# Designing a minibinder against a DUF3842 family protein

The target was a DUF3842 family protein from Eubacteriales, possibly a single domain of it.

Target sequence: MSKKLICVIDGQGGGIGSRLLGVMPPEIKEQHEVIAVGTNVNATSSMLRAGARKGATGDNALIYNCERADFILGPIGMIVGNGLMGEVSYTVASHISGSRAQKILIPSNSCHVVMAGVEQKPMEAYIQDAISILRKALDSTNE

Starting binder, a 67-residue miniprotein: SLDPDGRIPVNVRVEAFGPDGELLRSLEVLNTGESEEEAAAERERSLEFAASLLREMGFEPTRVTAN

Modelled complex:
């Protein structure tokens, strides 16, 4: 079984990242490395409180961990320059979006992005979908 | 050694153990500093952050490991 690096990233109050970590099956956290990386300490704190065991904060932490990640989960605003009300710099967004990791992103209306063909759902449904995608991807890379 | 960007790693792990020596909860905070002075200051901040958060979660820190 190949151990993967899973980064859960968020800004602002860490709400989306925390929900992702709260739904994430405990066996994923046991079998793989899960790191919560916030743009700010409040986001990181929220994610650690929600079940992440490792946390890091700041632009360098985001770039460093996302460049090495196999999977990146978080709000779509993390790959948008000036996303999350300006918390996401162009530099950070470019490094996250340019990562070779599979990006499993939660849609949000607050980042001026509308994705054609994407069904509008309650946030919790998006969270469940994202975790389902992660589980399937981890199973298919079973080694 | 230094991370790929020449920054000094700052890793702080704070743990709470129960009366029978069982691990109840663990938090690890991963940061960097651009100099030894900054790394030392970040280590102190990371310890305070991790310990305070663990206490907020209902666990008293009983072990600290830092680089």
């Amino acid at each position: 079984m190949s151990k993967k690096l899973i980064c859960v990233i968020d800004g602002q109050g860490g709400g989306i990242g925390s929900r992702l970590l709260g739904v994430m099956p405990p066996e994923i956290k046991e079998q793989h490395e899960v790191i919560a990386v916030g743009t700010n300490v409040n986001a990181t704190s929220s994610m650690l409180r929600a079940g992440a065991r490792k946390g890091a904060t700041g632009d360098n932490a985001l770039i460093y961990n996302c460049e090495r990640a196999d999977f990146i989960l978080g709000p779509i605003g993390m790959i948008v320059g000036n996303g999350l009300m300006g918390e996401v710099s162009y530099t950070v967004a470019s490094h996250i979006s340019g990562s070779r990791a599979q990006k499993i992103l939660i849609p949000s209306n607050s980042c001026h992005v509308v994705m054609a063909g994407v069904e509008q759902k309650p946030m919790e449904a998006y969270i469940q979908d994202a975790i389902s995608i992660l589980r399937k991807a981890l199973d298919s890379t079973n080694e | 050694s230094l991370d790929p960007d020449g920054r000094i790693p700052v890793n702080v792990r704070v743990e709470a153990f129960g009366p029978d020596g069982e691990l109840l909860r663990s938090l690890e905070v991963l940061n960097t500093g651009e100099s030894e002075e900054e790394a030392a200051a970040e280590r102190e901040r990371s310890l305070e952050f991790a310990a305070s958060l663990l206490r907020e979660m209902g666990f008293e820190p009983t072990r600290v490991t830092a680089n």

The site on the target comprised a helical face from Val41 to Arg49, a loop leading into the strand from Lys54 to Thr57, and a second helix from Asn60 to Arg68. Every structure and outcome here was computed, and nothing was measured.

Each design was made from, and compared with, the best so far, called the reference. The first reference was the starting binder, which had no reliably predicted position on the target. Edited residues always belong to the binder.

## The third strand and its surroundings

With glutamate in place of Pro4, alanine in place of Leu30, and leucine in place of both Glu34 and Phe59, the binder's predicted hold on the target stayed about the same. It still found no definite position, and the edits were dropped.

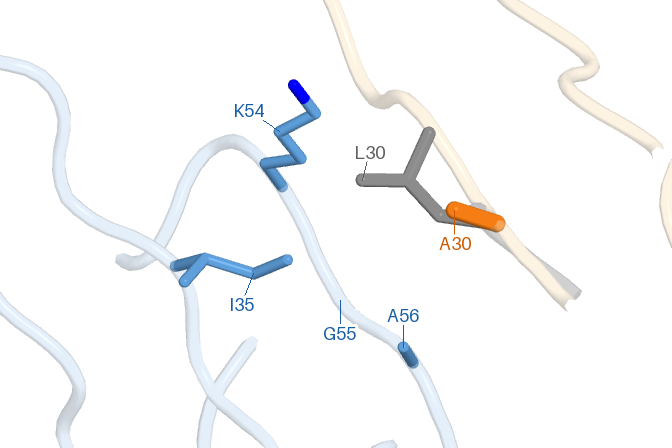
Alanine in place of Leu30 near target Lys54, Gly55 and Ala56, with old side chains gray, new ones orange and target residues blue. Each close-up shows one of several predicted models, with close polar atoms joined by dashes; the discussion ignores those that don't recur across predictions.

When valine stood in place of Leu2, Thr32 and Leu53, and alanine in place of Leu30, predicted recognition improved, and this design became the reference. A definite complex emerged. Ala30, in the third strand, packed against target Lys54 and made a backbone hydrogen bond with target Gly55, as paired strands do. Val32 rested on target Asn60 and Tyr64, helical Val53 met target Ser45 and Leu48, and Val2 made no lasting contact. Small nonpolar side chains may have allowed a close approach, although Ala30 had not sufficed in the previous combination.

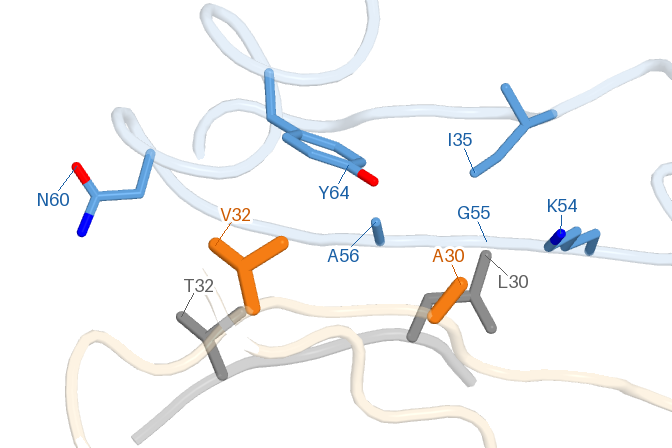
Alanine in place of Leu30 and valine in place of Thr32, with target Lys54, Gly55, Asn60 and Tyr64.

Combining phenylalanine in place of Leu27, aspartate in place of Asn31, alanine in place of Glu34 and leucine in place of Phe49 appeared highly unfavorable to predicted binding. No dependable complex remained. In the reference, Leu27 and Phe49 both lay against target Leu48, and Asn31 hydrogen-bonded to the backbone of target Thr57, so several supports changed at once.

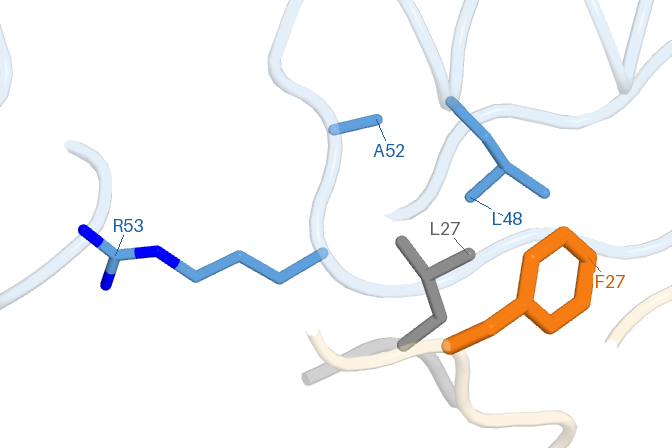
Phenylalanine in place of Leu27, overlaid on the reference pose, with target Leu48, Ala52 and Arg53.

The joint effect of asparagine in place of Arg25, tyrosine in place of Leu27, threonine in place of Glu28 and leucine in place of Val29 on computed binding was strongly negative. The binder's placement became uncertain. Arg25 had hydrogen-bonded to the backbone of target Leu48, and Glu28 had paired with the backbone of target Arg53 and Gly55. The edits may have disturbed this strand's alignment.

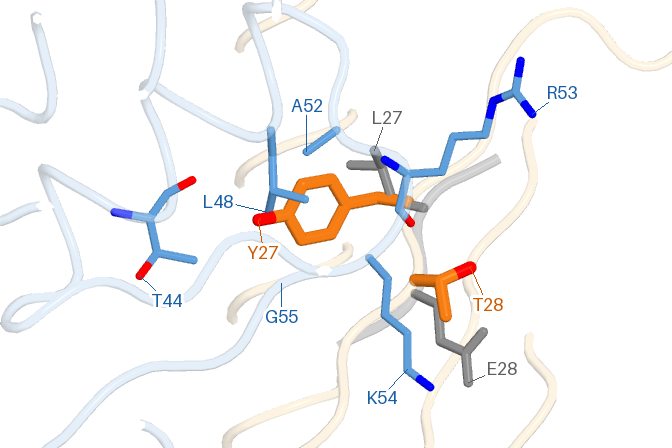
Tyrosine in place of Leu27 and threonine in place of Glu28, overlaid on the reference pose, with target Leu48, Arg53, Lys54 and Gly55.

For aspartate in place of Leu27 alone, predicted binding was lower, with no clear docking position. Leucine had covered target Leu48, and a short, charged side chain probably suited that nonpolar neighbor poorly.

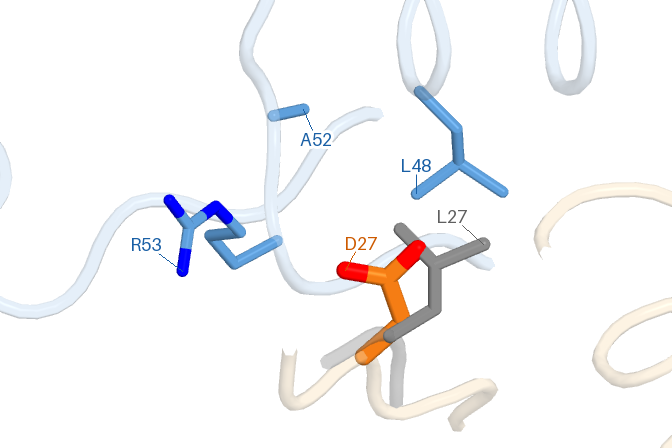
Aspartate in place of Leu27, with target Leu48, Ala52 and Arg53.

The design with lysine in place of Leu27 was modelled as a severely compromised binder, again without a settled position. Since neither charge was tolerated, the likely need here was nonpolar contact with target Leu48.

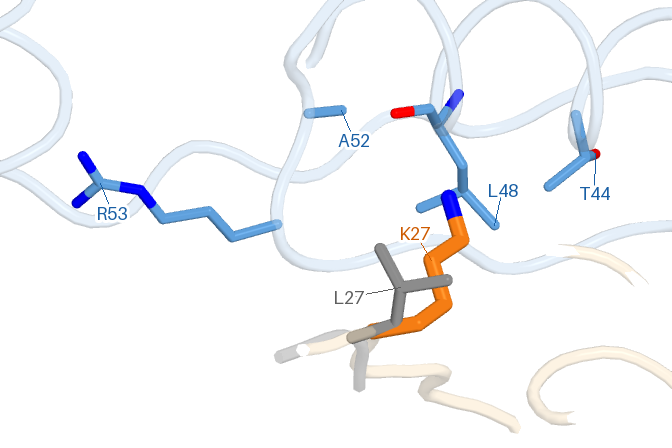
Lysine in place of Leu27, overlaid on the reference pose, with target Thr44, Leu48, Ala52 and Arg53.

## Contacts along the target's strand and helices

With asparagine in place of Asp5, the predicted grip held roughly level, and the reference was kept. This loop aspartate had formed a salt bridge with target Arg68 while lying near the like charge of target Glu67. Asparagine did neither, so the lost attraction and repulsion may have cancelled.

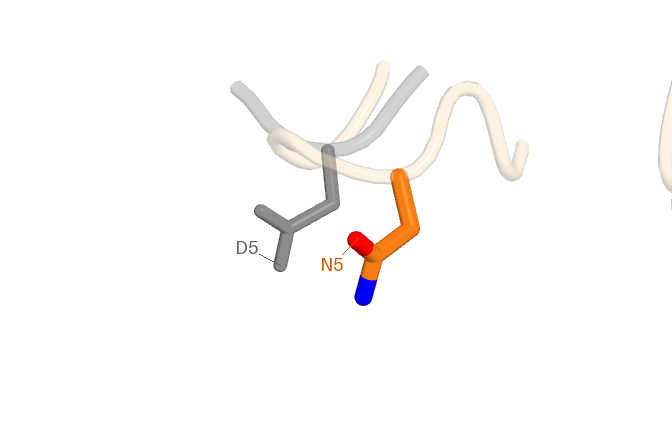
Asparagine in place of Asp5, with the old binder overlaid on the new pose and no target residue near enough to draw.

When serine was put in place of Asn31, modelled recognition deteriorated. Asparagine had packed against target Ala56 and hydrogen-bonded to the backbone of target Thr57, whereas serine, perhaps too short, kept neither contact. Elsewhere, the binder's Leu27 packing and Asp5 salt bridge disappeared, and its Arg25 approached the like charge of target Arg53.

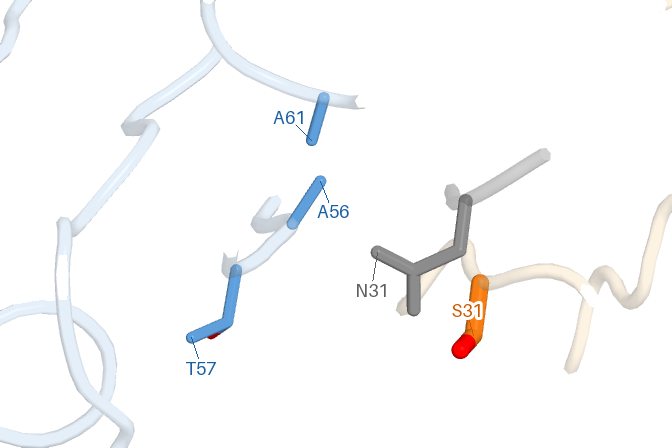
Serine in place of Asn31, with target Ala56, Thr57 and Ala61.

Leucine in place of Ala30, together with tryptophan in place of Phe49, seemed very unfavorable to predicted binding. The complex lost definition. Ala30 had sat against the target's strand, and helical Phe49 across target Val41, Thr44, Ser45 and Leu48. Either enlargement could have crowded the fit.

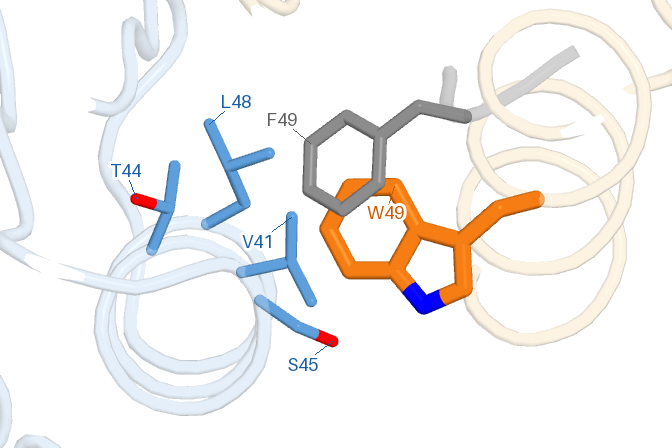
Tryptophan in place of Phe49, with target Val41, Thr44, Ser45 and Leu48.

The computed effect of phenylalanine in place of Asn31 was sharply negative, leaving no reliable placement. A bulky ring cannot reproduce the amide's hydrogen bond to target Thr57. Taken with serine, this suggested that both size and polarity mattered.

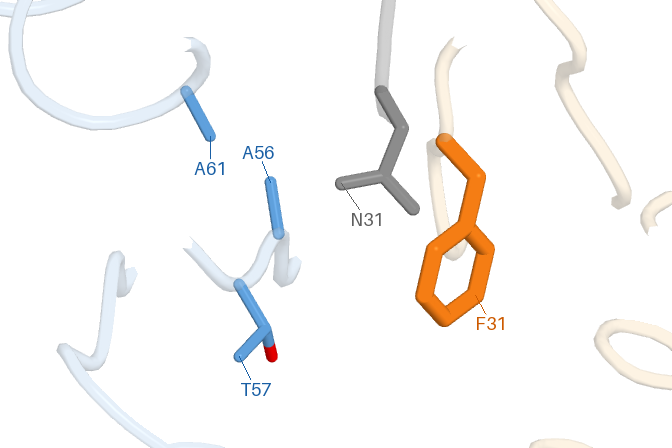
Phenylalanine in place of Asn31, with target Ala56, Thr57 and Ala61.

For glutamate in place of Arg7, isoleucine in place of Val12, aspartate in place of Val32 and leucine in place of Met57, expected binding was far lower. No firm docking position survived. Val32 had packed against target Asn60 and Tyr64, and Met57 against target Arg49. The new acids near the target's second helix, which carries Glu67, were plausible but unproven culprits.

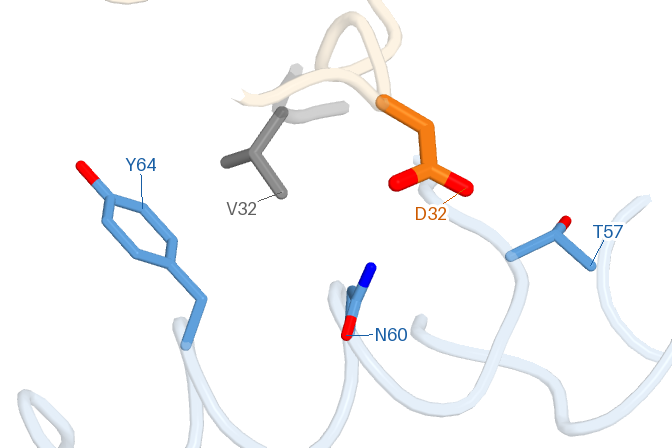
Aspartate in place of Val32, overlaid on the reference pose, with target Thr57, Asn60 and Tyr64.

The design with threonine in place of Ser26, arginine in place of Glu28, methionine in place of Ala30 and alanine in place of Val53 behaved in prediction as a much poorer binder. Its position was unresolved. Arginine put positive charge where Glu28 had lain against target Lys54, while alanine offered target Leu48 less surface than Val53 had. Either might have contributed.

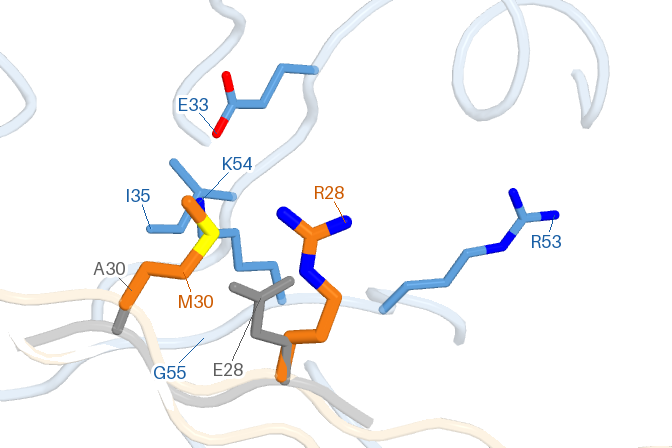
Methionine in place of Ala30 and arginine in place of Glu28, overlaid on the reference pose, with target Arg53, Lys54 and Gly55.

With aspartate in place of Glu28, proline in place of Ala30, and glutamate in place of both Asn31 and Phe49, the predicted hold loosened greatly. No convincing complex formed. Proline lacks the backbone hydrogen used in strand pairing, and glutamate is a poor substitute for a ring covering target Val41 and Leu48, though neither edit was isolated.

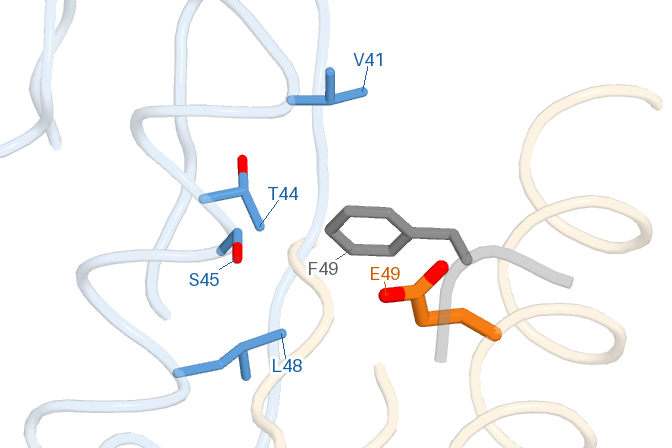
Glutamate in place of Phe49, overlaid on the reference pose, with target Val41, Thr44, Ser45 and Leu48.

When glutamine was placed alone in place of Arg7, predicted recognition declined and the placement became unreliable. This second-strand arginine had only grazed target Ile63 and Tyr64, which hardly explained the loss. Its positive charge may have mattered near target Glu67.

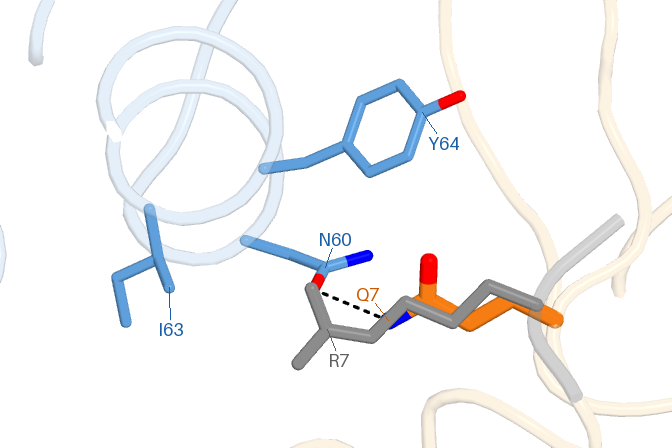
Glutamine in place of Arg7, with target Asn60, Ile63 and Tyr64.

Together, lysine in place of Val32, isoleucine in place of Phe49, tryptophan in place of Val53 and tyrosine in place of Glu56 appeared deeply unfavorable to modelled binding. The docking became indefinite. The edits removed Glu56's salt bridge with target Arg49 and altered nonpolar packing against both target helices, so the cause could not be narrowed down.

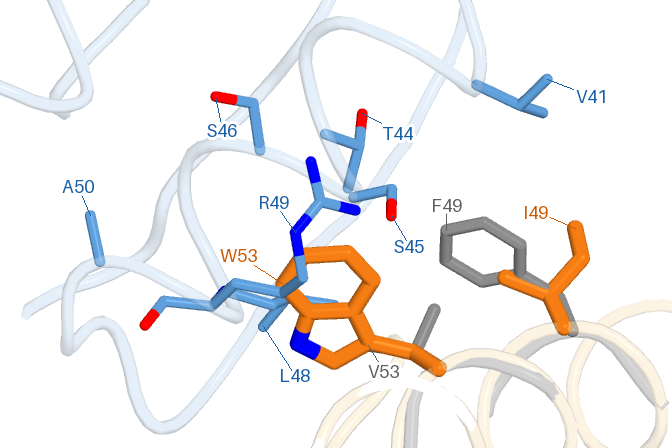
Isoleucine in place of Phe49 and tryptophan in place of Val53, overlaid on the reference pose, with target Val41, Ser45, Leu48 and Arg49.

## The binder's sheet and the edges of the interface

The predicted effect of leucine in place of Pro9, with threonine in place of Ser35, was positive, and both edits entered the reference. Proline had only brushed target Tyr64, whereas leucine packed against it, a likely source of the gain. Position 35 made no stable contact before or after. The binder's Glu34 gained packing on target Asn60, while its Asp5 salt bridge and Leu27 packing were lost.

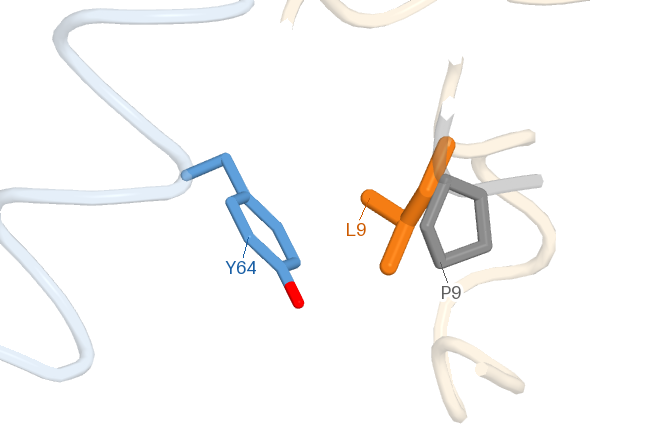
Leucine in place of Pro9, with target Tyr64.

For valine in place of Gly33, predicted binding was far higher, and the edit was carried forward. The contacts did not explain this: neither residue steadily touched the target, and binder Ala30 lost its packing on target Lys54. Valine favors strand geometry much more than flexible glycine does, so it may have stiffened the third strand.

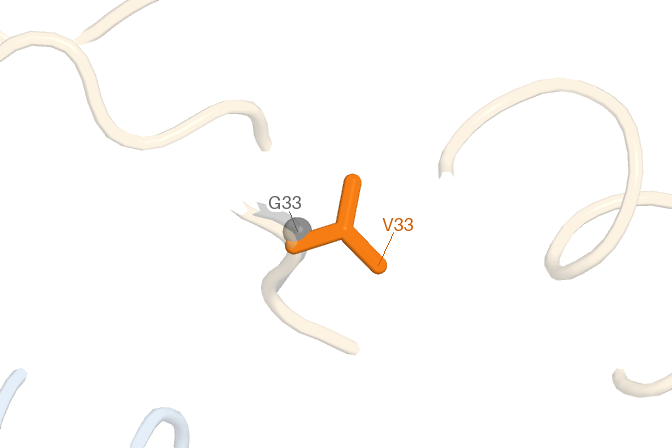
Valine in place of Gly33, with no target residue near enough to draw.

The design with aspartate in place of Asn11 and valine in place of Phe17 was computed to bind about as well as the reference, which was retained. Neither second-strand position had made lasting contact, and the aspartate only skimmed target Lys54.

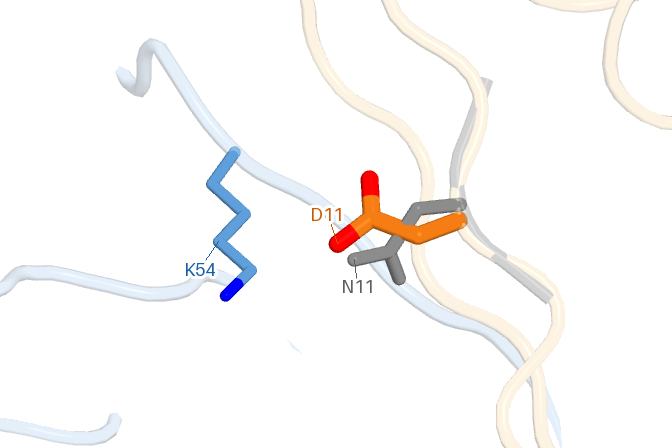
Aspartate in place of Asn11, with target Lys54.

With leucine in place of Glu28, Phe49 and Met57, and isoleucine in place of Val29, the predicted hold weakened. The binder docked differently. Its residue 28 paired with the backbone of target Gly55 and Thr57 instead of Arg53 and Gly55, suggesting a slipped strand. Binder Ile29 reached target Val41 and binder Leu57 added target Leu48, but Leu49 kept only target Val41 from phenylalanine's broad footprint.

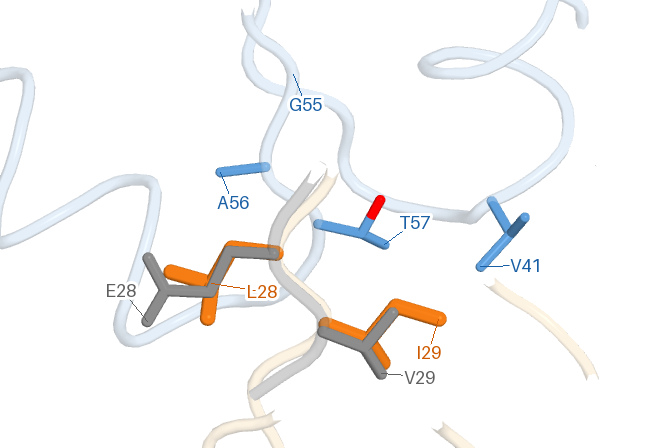
Leucine in place of Glu28 and isoleucine in place of Val29, with the old binder overlaid on the new pose beside target Val41, Gly55, Ala56 and Thr57.

## The complete interface

The best design overall carried Val2, Leu9, Ala30, Val32, Val33, Thr35 and Val53. It was predicted to bind far better than the starting binder, through a confidently modelled interface.

Final sequence: SVDPDGRILVNVRVEAFGPDGELLRSLEVANVVETEEEAAAERERSLEFAASVLREMGFEPTRVTAN

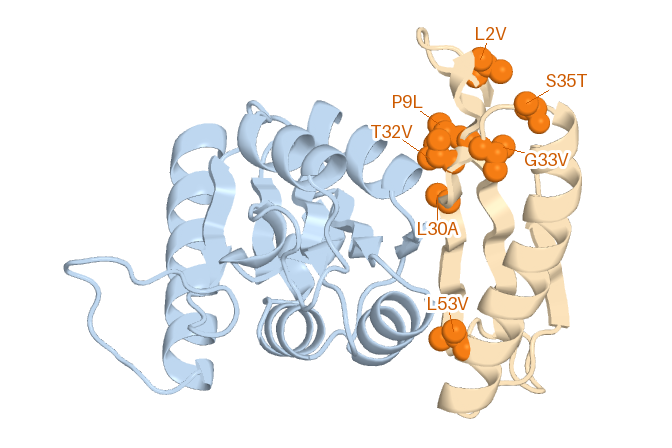
The whole final complex, with the target pale blue, the binder pale orange and side chains that differ from the start as orange spheres.

The predictions favored a binder strand paired with the target's backbone through Glu28 and Ala30, with the amide of Asn31 reaching target Thr57 and valine at 33 apparently supporting the strand. On one side, they favored nonpolar Leu27, Phe49 and Val53 around target Leu48, with Glu56 and Met57 engaging target Arg49. On the other, binder Leu9 and Val32 covered target Tyr64, while binder Arg7 and Asp3 formed salt bridges with target Glu67 and Arg68, respectively.

Single edits argued against charge at binder position 27, serine or phenylalanine at 31, and glutamine at 7. Combined edits suggested, less certainly, avoiding bulk or proline at 30, charge at 32, and replacement of Glu28, Phe49 or Val53.